# Minibinder mutations against a Flavobacteriaceae peptidase A2 domain-containing protein

Target sequence: MENKYNLGITYKGKIIPNGIPYLKVKIEGIKIPKELKFYENGIDAILDTGAVNSHFAPSFAKLIGVKPIRKEFGNYIVSGGVSENNVYNVDFNINGINNNFKEEFKELPYEFIFPIIFGNEFLIKCKSLNIDFTNKVYTLEL

Starting binder: SDYEKAAEEFFADLDIKMRAIFKILSRDEQKEFLEMTLRYFQAKGKRNKNMIRFLKGQLKQFE

All structures and outcomes here are computed predictions, not measurements.

## Phe41Leu

In the starting binder, the first parent, Phe41 on helix 2 packs against target Ile16, Ile20, Phe112 and Phe114. The predicted interaction of the Phe41Leu variant loses strength against the parent. Leucine only grazes target Ile20 and is probably too small to span this hydrophobic patch.

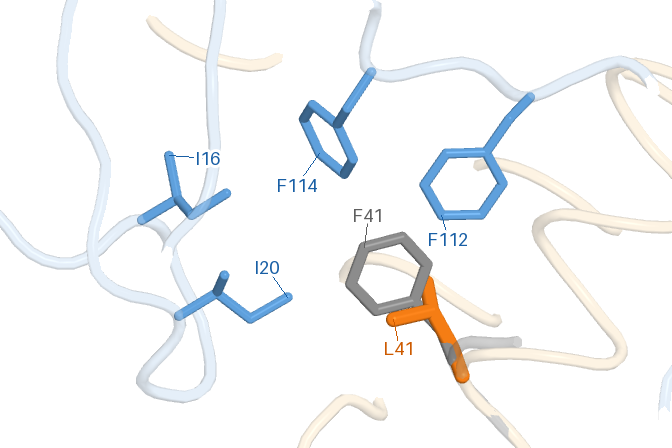
Phe41Leu, with the old side chain gray, the new one orange, and target Ile16, Ile20, Phe112 and Phe114 blue. The close-ups each come from a single predicted structure, whose polar contacts are dashed; the text counts only contacts that most of the models share.

## Phe10Leu

Binder Phe10, on helix 1, touches target Ile16, Pro17 and Phe114. Of the parent and the Phe10Leu variant, the better predicted binder is the parent, by far. Leucine keeps the first two contacts but misses Phe114, suggesting that the ring's reach matters as well as its hydrophobicity.

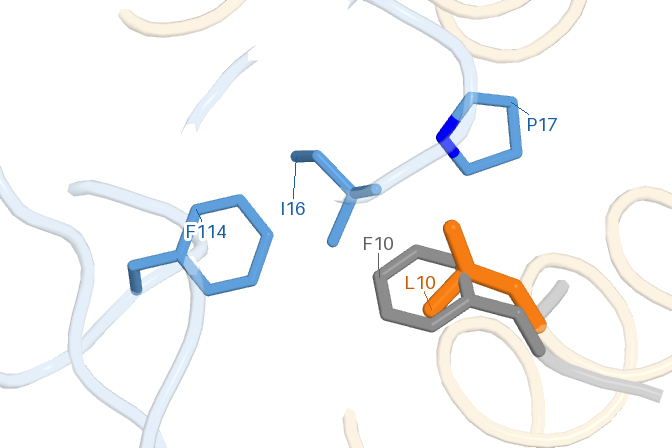
Phe10Leu beside target Ile16, Pro17 and Phe114.

## Ile21Lys + Tyr40Arg

Binder Ile21 (helix 1) brushes target Leu36 and Tyr39, while binder Tyr40 (helix 2) meets target Ile46 and Phe112 and hydrogen-bonds to Asp48. Applied to the parent, Ile21Lys + Tyr40Arg strongly disfavors predicted binding. The variant cannot be placed reliably on the target. Charges near hydrophobic surfaces may be costly, but neither mutation can be singled out.

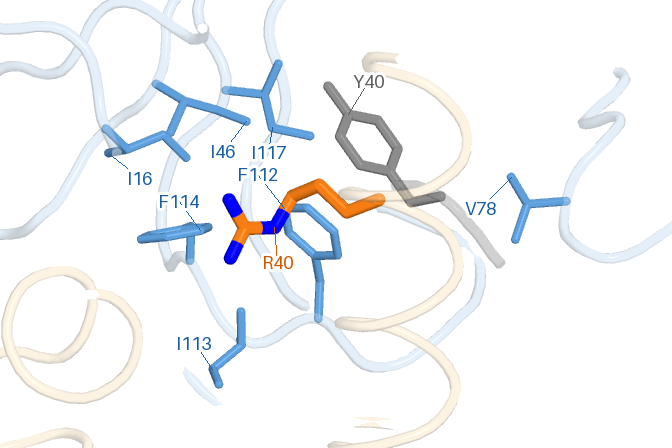
Tyr40Arg overlaid on the parent's pose, near target Ile46, Val78 and Phe112.

## Arg47Ser

Arg47, in a binder loop, hydrogen-bonds through its backbone to target Asn18. The modelled interaction of the Arg47Ser variant keeps about the strength of the parent. Serine makes only faint contact with Asn18, so arginine seems dispensable in this background. The mutation is not carried forward.

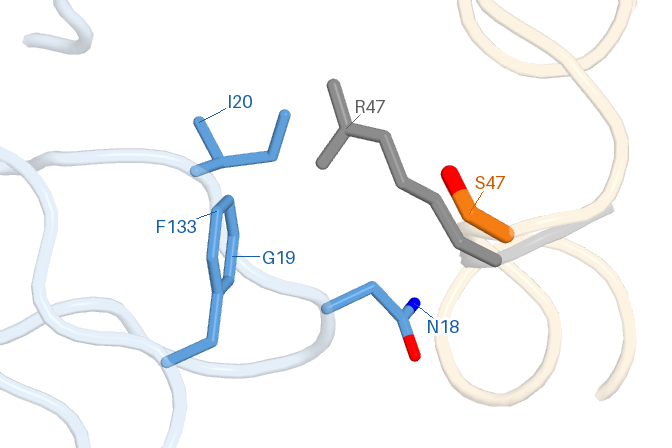
Arg47Ser with target Asn18, Gly19, Ile20 and Phe133.

## Glu32Asn + Asn48Phe

Binder Glu32 (helix 2) lightly touches target Tyr110 and Glu111, and binder Asn48 (loop) skims target Pro17, Asn18 and Ile20. Between the parent and the Glu32Asn + Asn48Phe variant, the better predicted binder is the variant, which becomes the parent.

The new Asn32 hydrogen-bonds to the backbone of target Glu111, and Phe48 lies against target Asn18 and Ile20. Elsewhere, binder Lys23 and Ile24 reach target Glu35, and binder Glu29 forms a salt bridge with target Lys62. Removing a negative charge near Glu111 and burying more surface under the ring could both contribute.

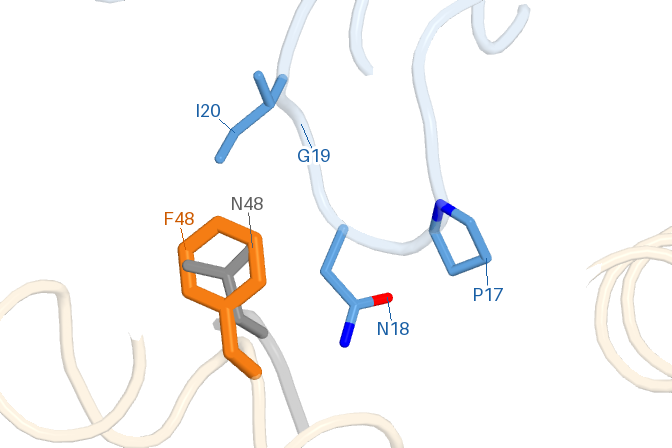
Asn48Phe alongside target Pro17, Asn18, Gly19 and Ile20.

## Phe10Arg

Binder Phe10 still rests on target Ile16, Pro17 and Phe114. Applied to the new parent, Phe10Arg is predicted to disfavor binding strongly. Arginine retains only Pro17. As with leucine, the Phe114 contact disappears, and a charged group probably suits this nonpolar site poorly.

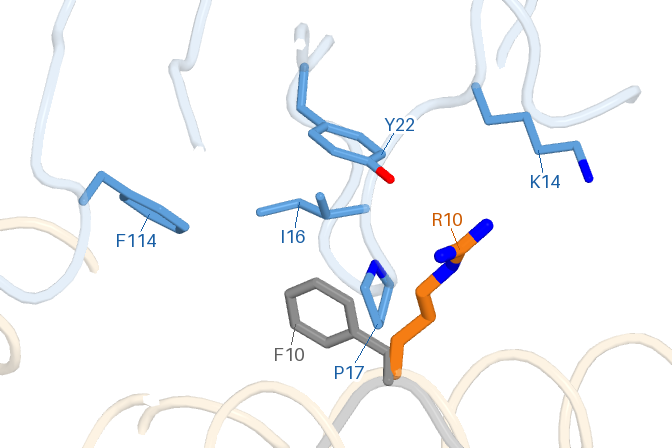
Phe10Arg among target Lys14, Ile16, Pro17, Tyr22 and Phe114.

## Tyr40Asp

Binder Tyr40 now touches target Ile46, Val78 and Phe112 and hydrogen-bonds to Asp48. The computed interaction of the Tyr40Asp variant is weaker than the parent's. Aspartate keeps Val78 and Phe112 and hydrogen-bonds to target Tyr110, which apparently does not make up for losing Ile46 and Asp48.

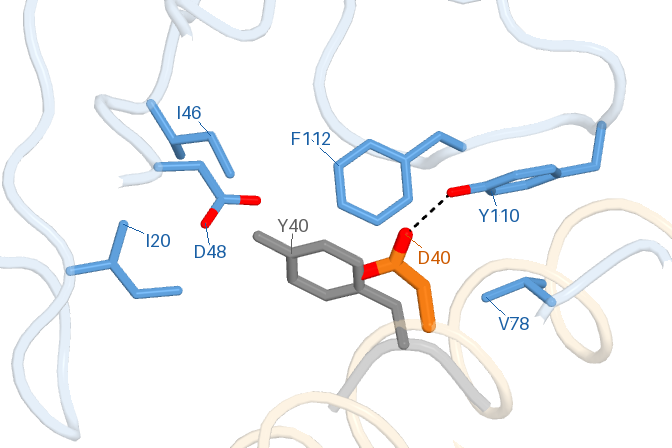
Tyr40Asp with target Ile46, Asp48, Val78, Tyr110 and Phe112.

## Lys23Tyr + Arg39Thr

Binder Lys23 (helix 1) leans on target Glu35, and binder Arg39 (helix 2) on target Val78. Of the parent and the Lys23Tyr + Arg39Thr variant, the parent is expected to bind far better. No dependable bound arrangement emerges, so contacts cannot explain the drop or assign it to either mutation.

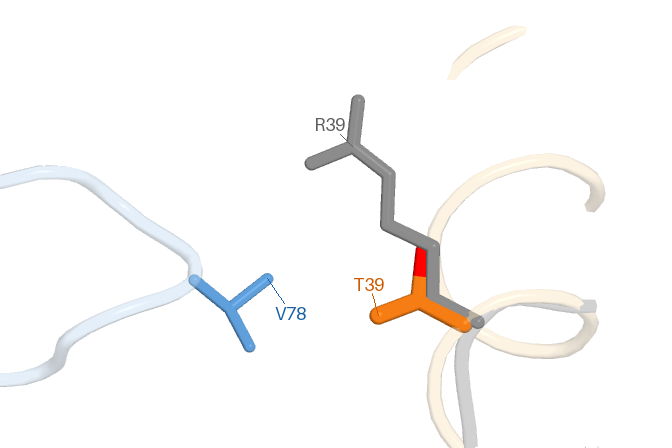
Arg39Thr next to target Val78.

## Thr37Gln

Binder Thr37, on helix 2, sits against target Phe112 and Ile113 and hydrogen-bonds to the Ile113 backbone. In the parent, Thr37Gln heavily disfavors modelled binding. Glutamine keeps these contacts and adds a hydrogen bond to the target Glu111 backbone, so local contacts do not explain the result. The longer side chain may shift the binder, whose Phe11 loses target Pro17.

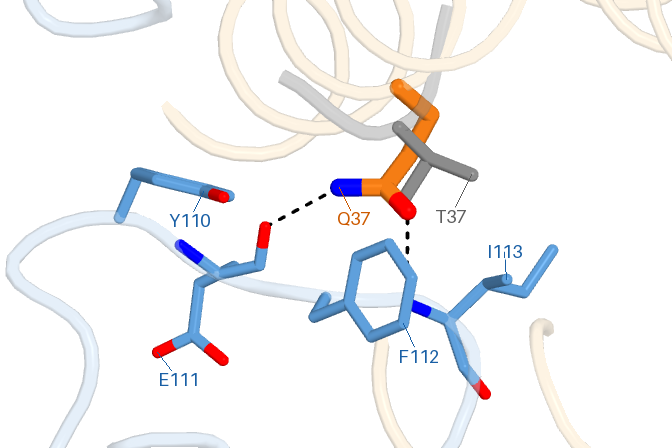
Thr37Gln beside target Tyr110, Glu111, Phe112 and Ile113.

## Tyr40Val

Binder Tyr40 spans target Ile46, Val78 and Phe112, with its hydrogen bond to Asp48. The predicted interaction of the Tyr40Val variant loses strength against the parent. Valine touches target Val78, Tyr110 and Phe112. Like aspartate, it misses Ile46 and Asp48, which points to lost reach as the shared problem.

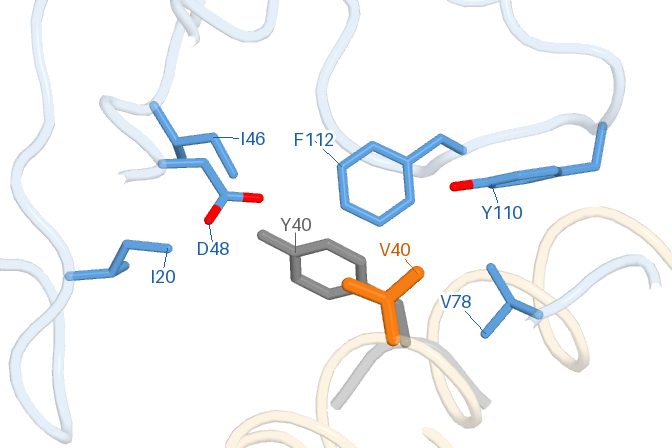
Tyr40Val near target Ile46, Asp48, Val78, Tyr110 and Phe112.

## Phe48Ser

Binder Phe48 covers target Asn18 and Ile20. Between the parent and the Phe48Ser variant, the better modelled binder is the parent. Serine hardly reaches either residue, much like the original asparagine, which suggests that the ring's packing is useful in its own right.

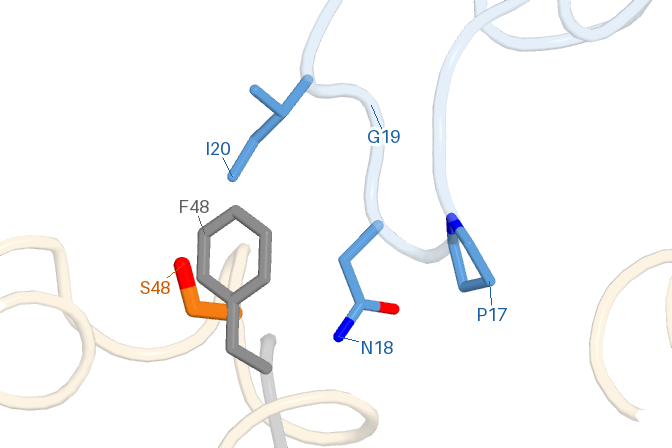
Phe48Ser with target Pro17, Asn18, Gly19 and Ile20.

## Tyr3Glu + Phe48Tyr

Binder Tyr3 (helix 1) hydrogen-bonds to target Asn18 and touches Lys136, while binder Phe48 rests on target Asn18 and Ile20. Applied to the parent, Tyr3Glu + Phe48Tyr disfavors predicted binding. Glutamate gains a salt bridge to Lys136 but gives up the Asn18 hydrogen bonds, and the new tyrosine keeps phenylalanine's partners. Either the lost bonds or the added hydroxyl could be responsible.

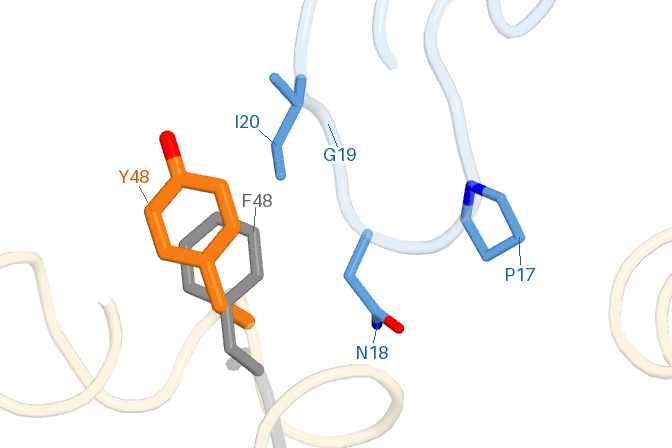
Phe48Tyr beside target Pro17, Asn18, Gly19 and Ile20.

## Ile21Tyr

Binder Ile21 contacts target Leu36. The computed interaction of the Ile21Tyr variant loses strength relative to the parent. Tyrosine keeps Leu36 and adds target Tyr39, but binder Lys23 and Glu29 lose target Glu35 and Lys62, respectively. The bulkier ring may displace this end of the binder.

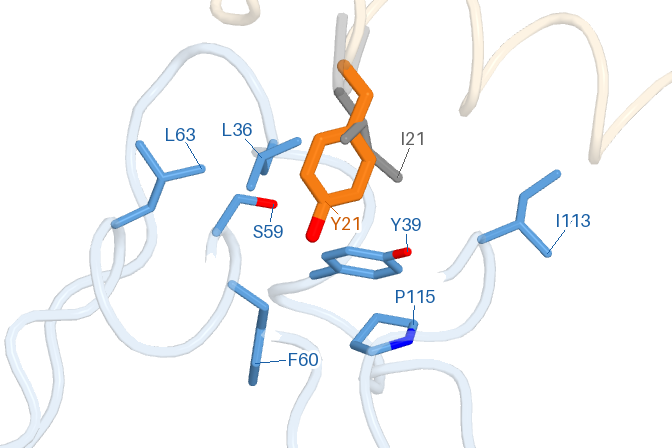
Ile21Tyr among target Leu36, Tyr39, Phe60 and Leu63.

## Arg47Met

In this parent, binder Arg47 hydrogen-bonds through its own backbone to target Asn18 and also bonds to that residue's backbone. Of the parent and the Arg47Met variant, the parent is much the better predicted binder. Methionine keeps only the bond from its own backbone. The lost bond was absent from the starting design, which may explain why serine was tolerated there.

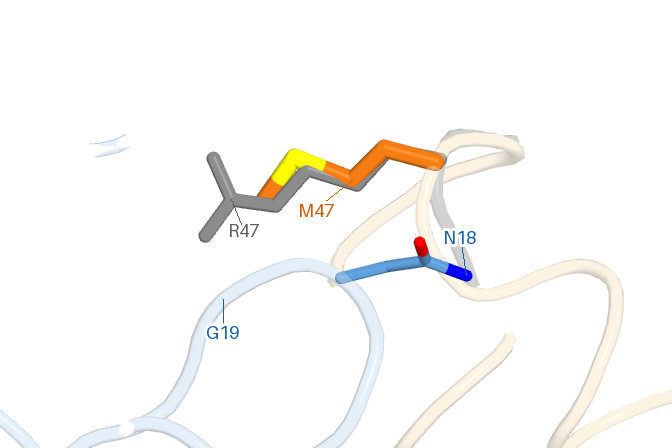
Arg47Met next to target Asn18 and Gly19.

## Phe11Met + Lys17Leu

On helix 1, binder Phe11 touches target Pro17. Binder Lys17 lies against target Phe38 and forms a salt bridge with Asp44, close to the like charge of target Lys24. Introduced into the parent, Phe11Met + Lys17Leu strongly disfavors computed binding. The variant's position on the target is uncertain. Leucine cannot form the salt bridge, a plausible cost, but the two mutations are not tested separately.

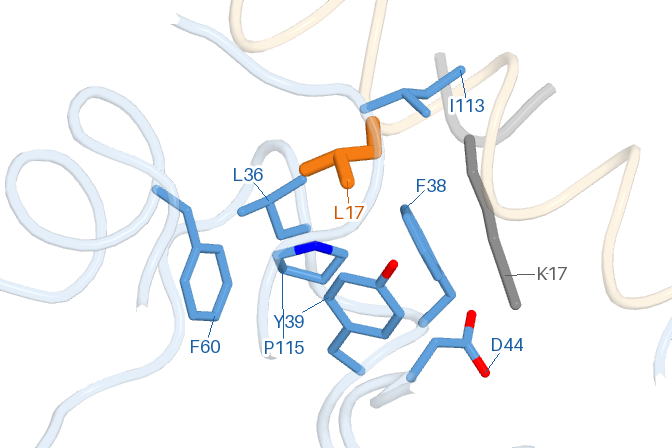
Lys17Leu near target Phe38, Tyr39 and Asp44.

## Ala20Asn

Binder Ala20, on helix 1, touches target Phe38. The predicted interaction of the Ala20Asn variant roughly matches the parent's in strength. Asparagine keeps the same partner, so the site appears to have spare room but no use for the amide. The parent is retained.

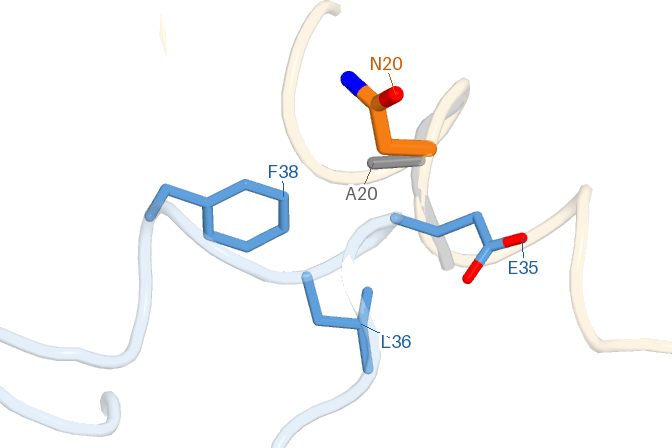
Ala20Asn with target Glu35, Leu36 and Phe38.

## Phe33Met

Binder Phe33, on helix 2, lies along target Glu111, Phe112 and Ile113. Of the parent and the Phe33Met variant, the better predicted binder is the variant, by a wide margin, and it becomes the parent.

Methionine keeps the same partners, while helix 1 gains contacts: binder Phe10 with target Tyr22, binder Leu14 with target Phe114, and binder Met18 with target Ile113. The backbone of binder Arg47 loses its bond to target Asn18. A flexible side chain in place of the rigid ring may let helix 1 settle closer.

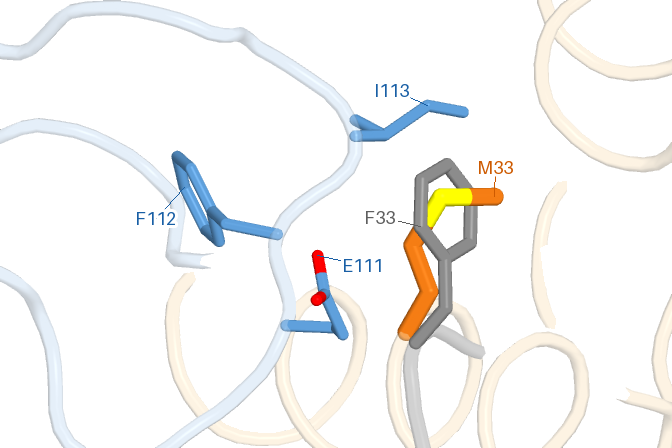
Phe33Met alongside target Glu111, Phe112 and Ile113.

## Leu14Gly

Binder Leu14, on helix 1, packs against target Ile113 and Phe114. Applied to the new parent, Leu14Gly disfavors predicted binding. Glycine makes no consistent target contact, and binder Ala7 and Phe10 lose target Pro17. The mutation probably leaves a hydrophobic gap and may also loosen the helix.

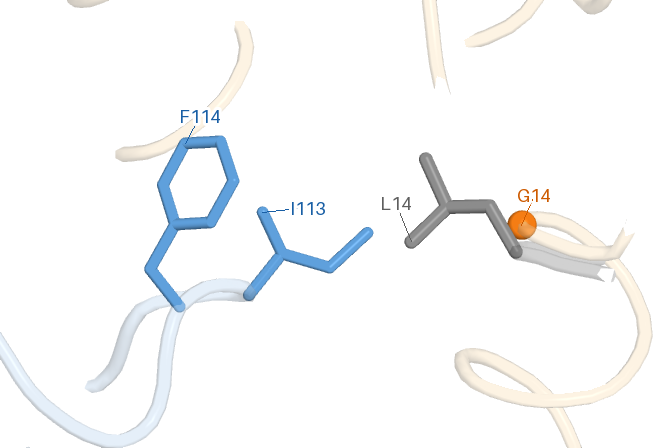
Leu14Gly beside target Ile113 and Phe114.

## Asn32His + Met33Thr

Binder Asn32 hydrogen-bonds to the target Glu111 backbone, and binder Met33 touches target Glu111, Phe112 and Ile113. The modelled interaction of the Asn32His + Met33Thr variant is far weaker than the parent's. Histidine touches Glu111 without the hydrogen bond, while threonine keeps methionine's partners. The missing bond, threonine's shorter branched shape, or both may be the cause.

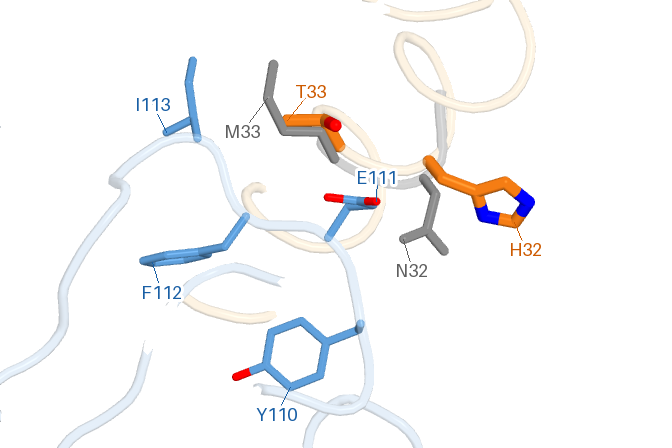
Asn32His + Met33Thr with target Tyr110, Glu111, Phe112 and Ile113.

## Final design

The best design carries Glu32Asn + Phe33Met + Asn48Phe and is predicted to bind far better than the start, with a confidently modelled interface.

Final binder: SDYEKAAEEFFADLDIKMRAIFKILSRDEQKNMLEMTLRYFQAKGKRFKNMIRFLKGQLKQFE

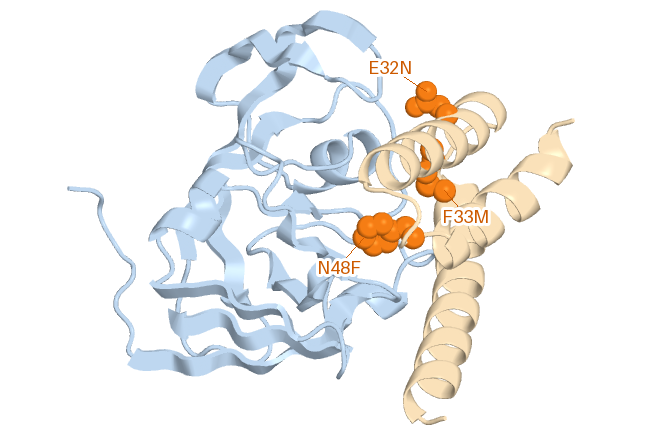
The final complex, with the target pale blue, the binder pale orange, and side chains that differ from the start as orange spheres.

## What the target wants from a binder

The predictions favor hydrophobic coverage of target Ile16, Pro17, Ile20 and Phe112 to Phe114. On the binder, this means phenylalanine at 10, 41 and 48, leucine at 14, and flexible methionine in preference to phenylalanine at 33.

Around that core, they favor well-placed polar groups: binder Tyr40 reaching target Asp48, compact Thr37 bonding to the target Ile113 backbone, and Arg47 where it can bond to the target Asn18 backbone. The best design also pairs binder Asn32 with the target Glu111 backbone and binder Lys17 with target Asp44, although neither position is mutated alone. Binder position 20 accepts alanine or asparagine.

The predictions argue against shrinking binder residues 10, 14, 40, 41 or 48, placing charge at 10 or 40, and adding bulk at 21 or 37, where extra local contacts accompany weaker predicted binding.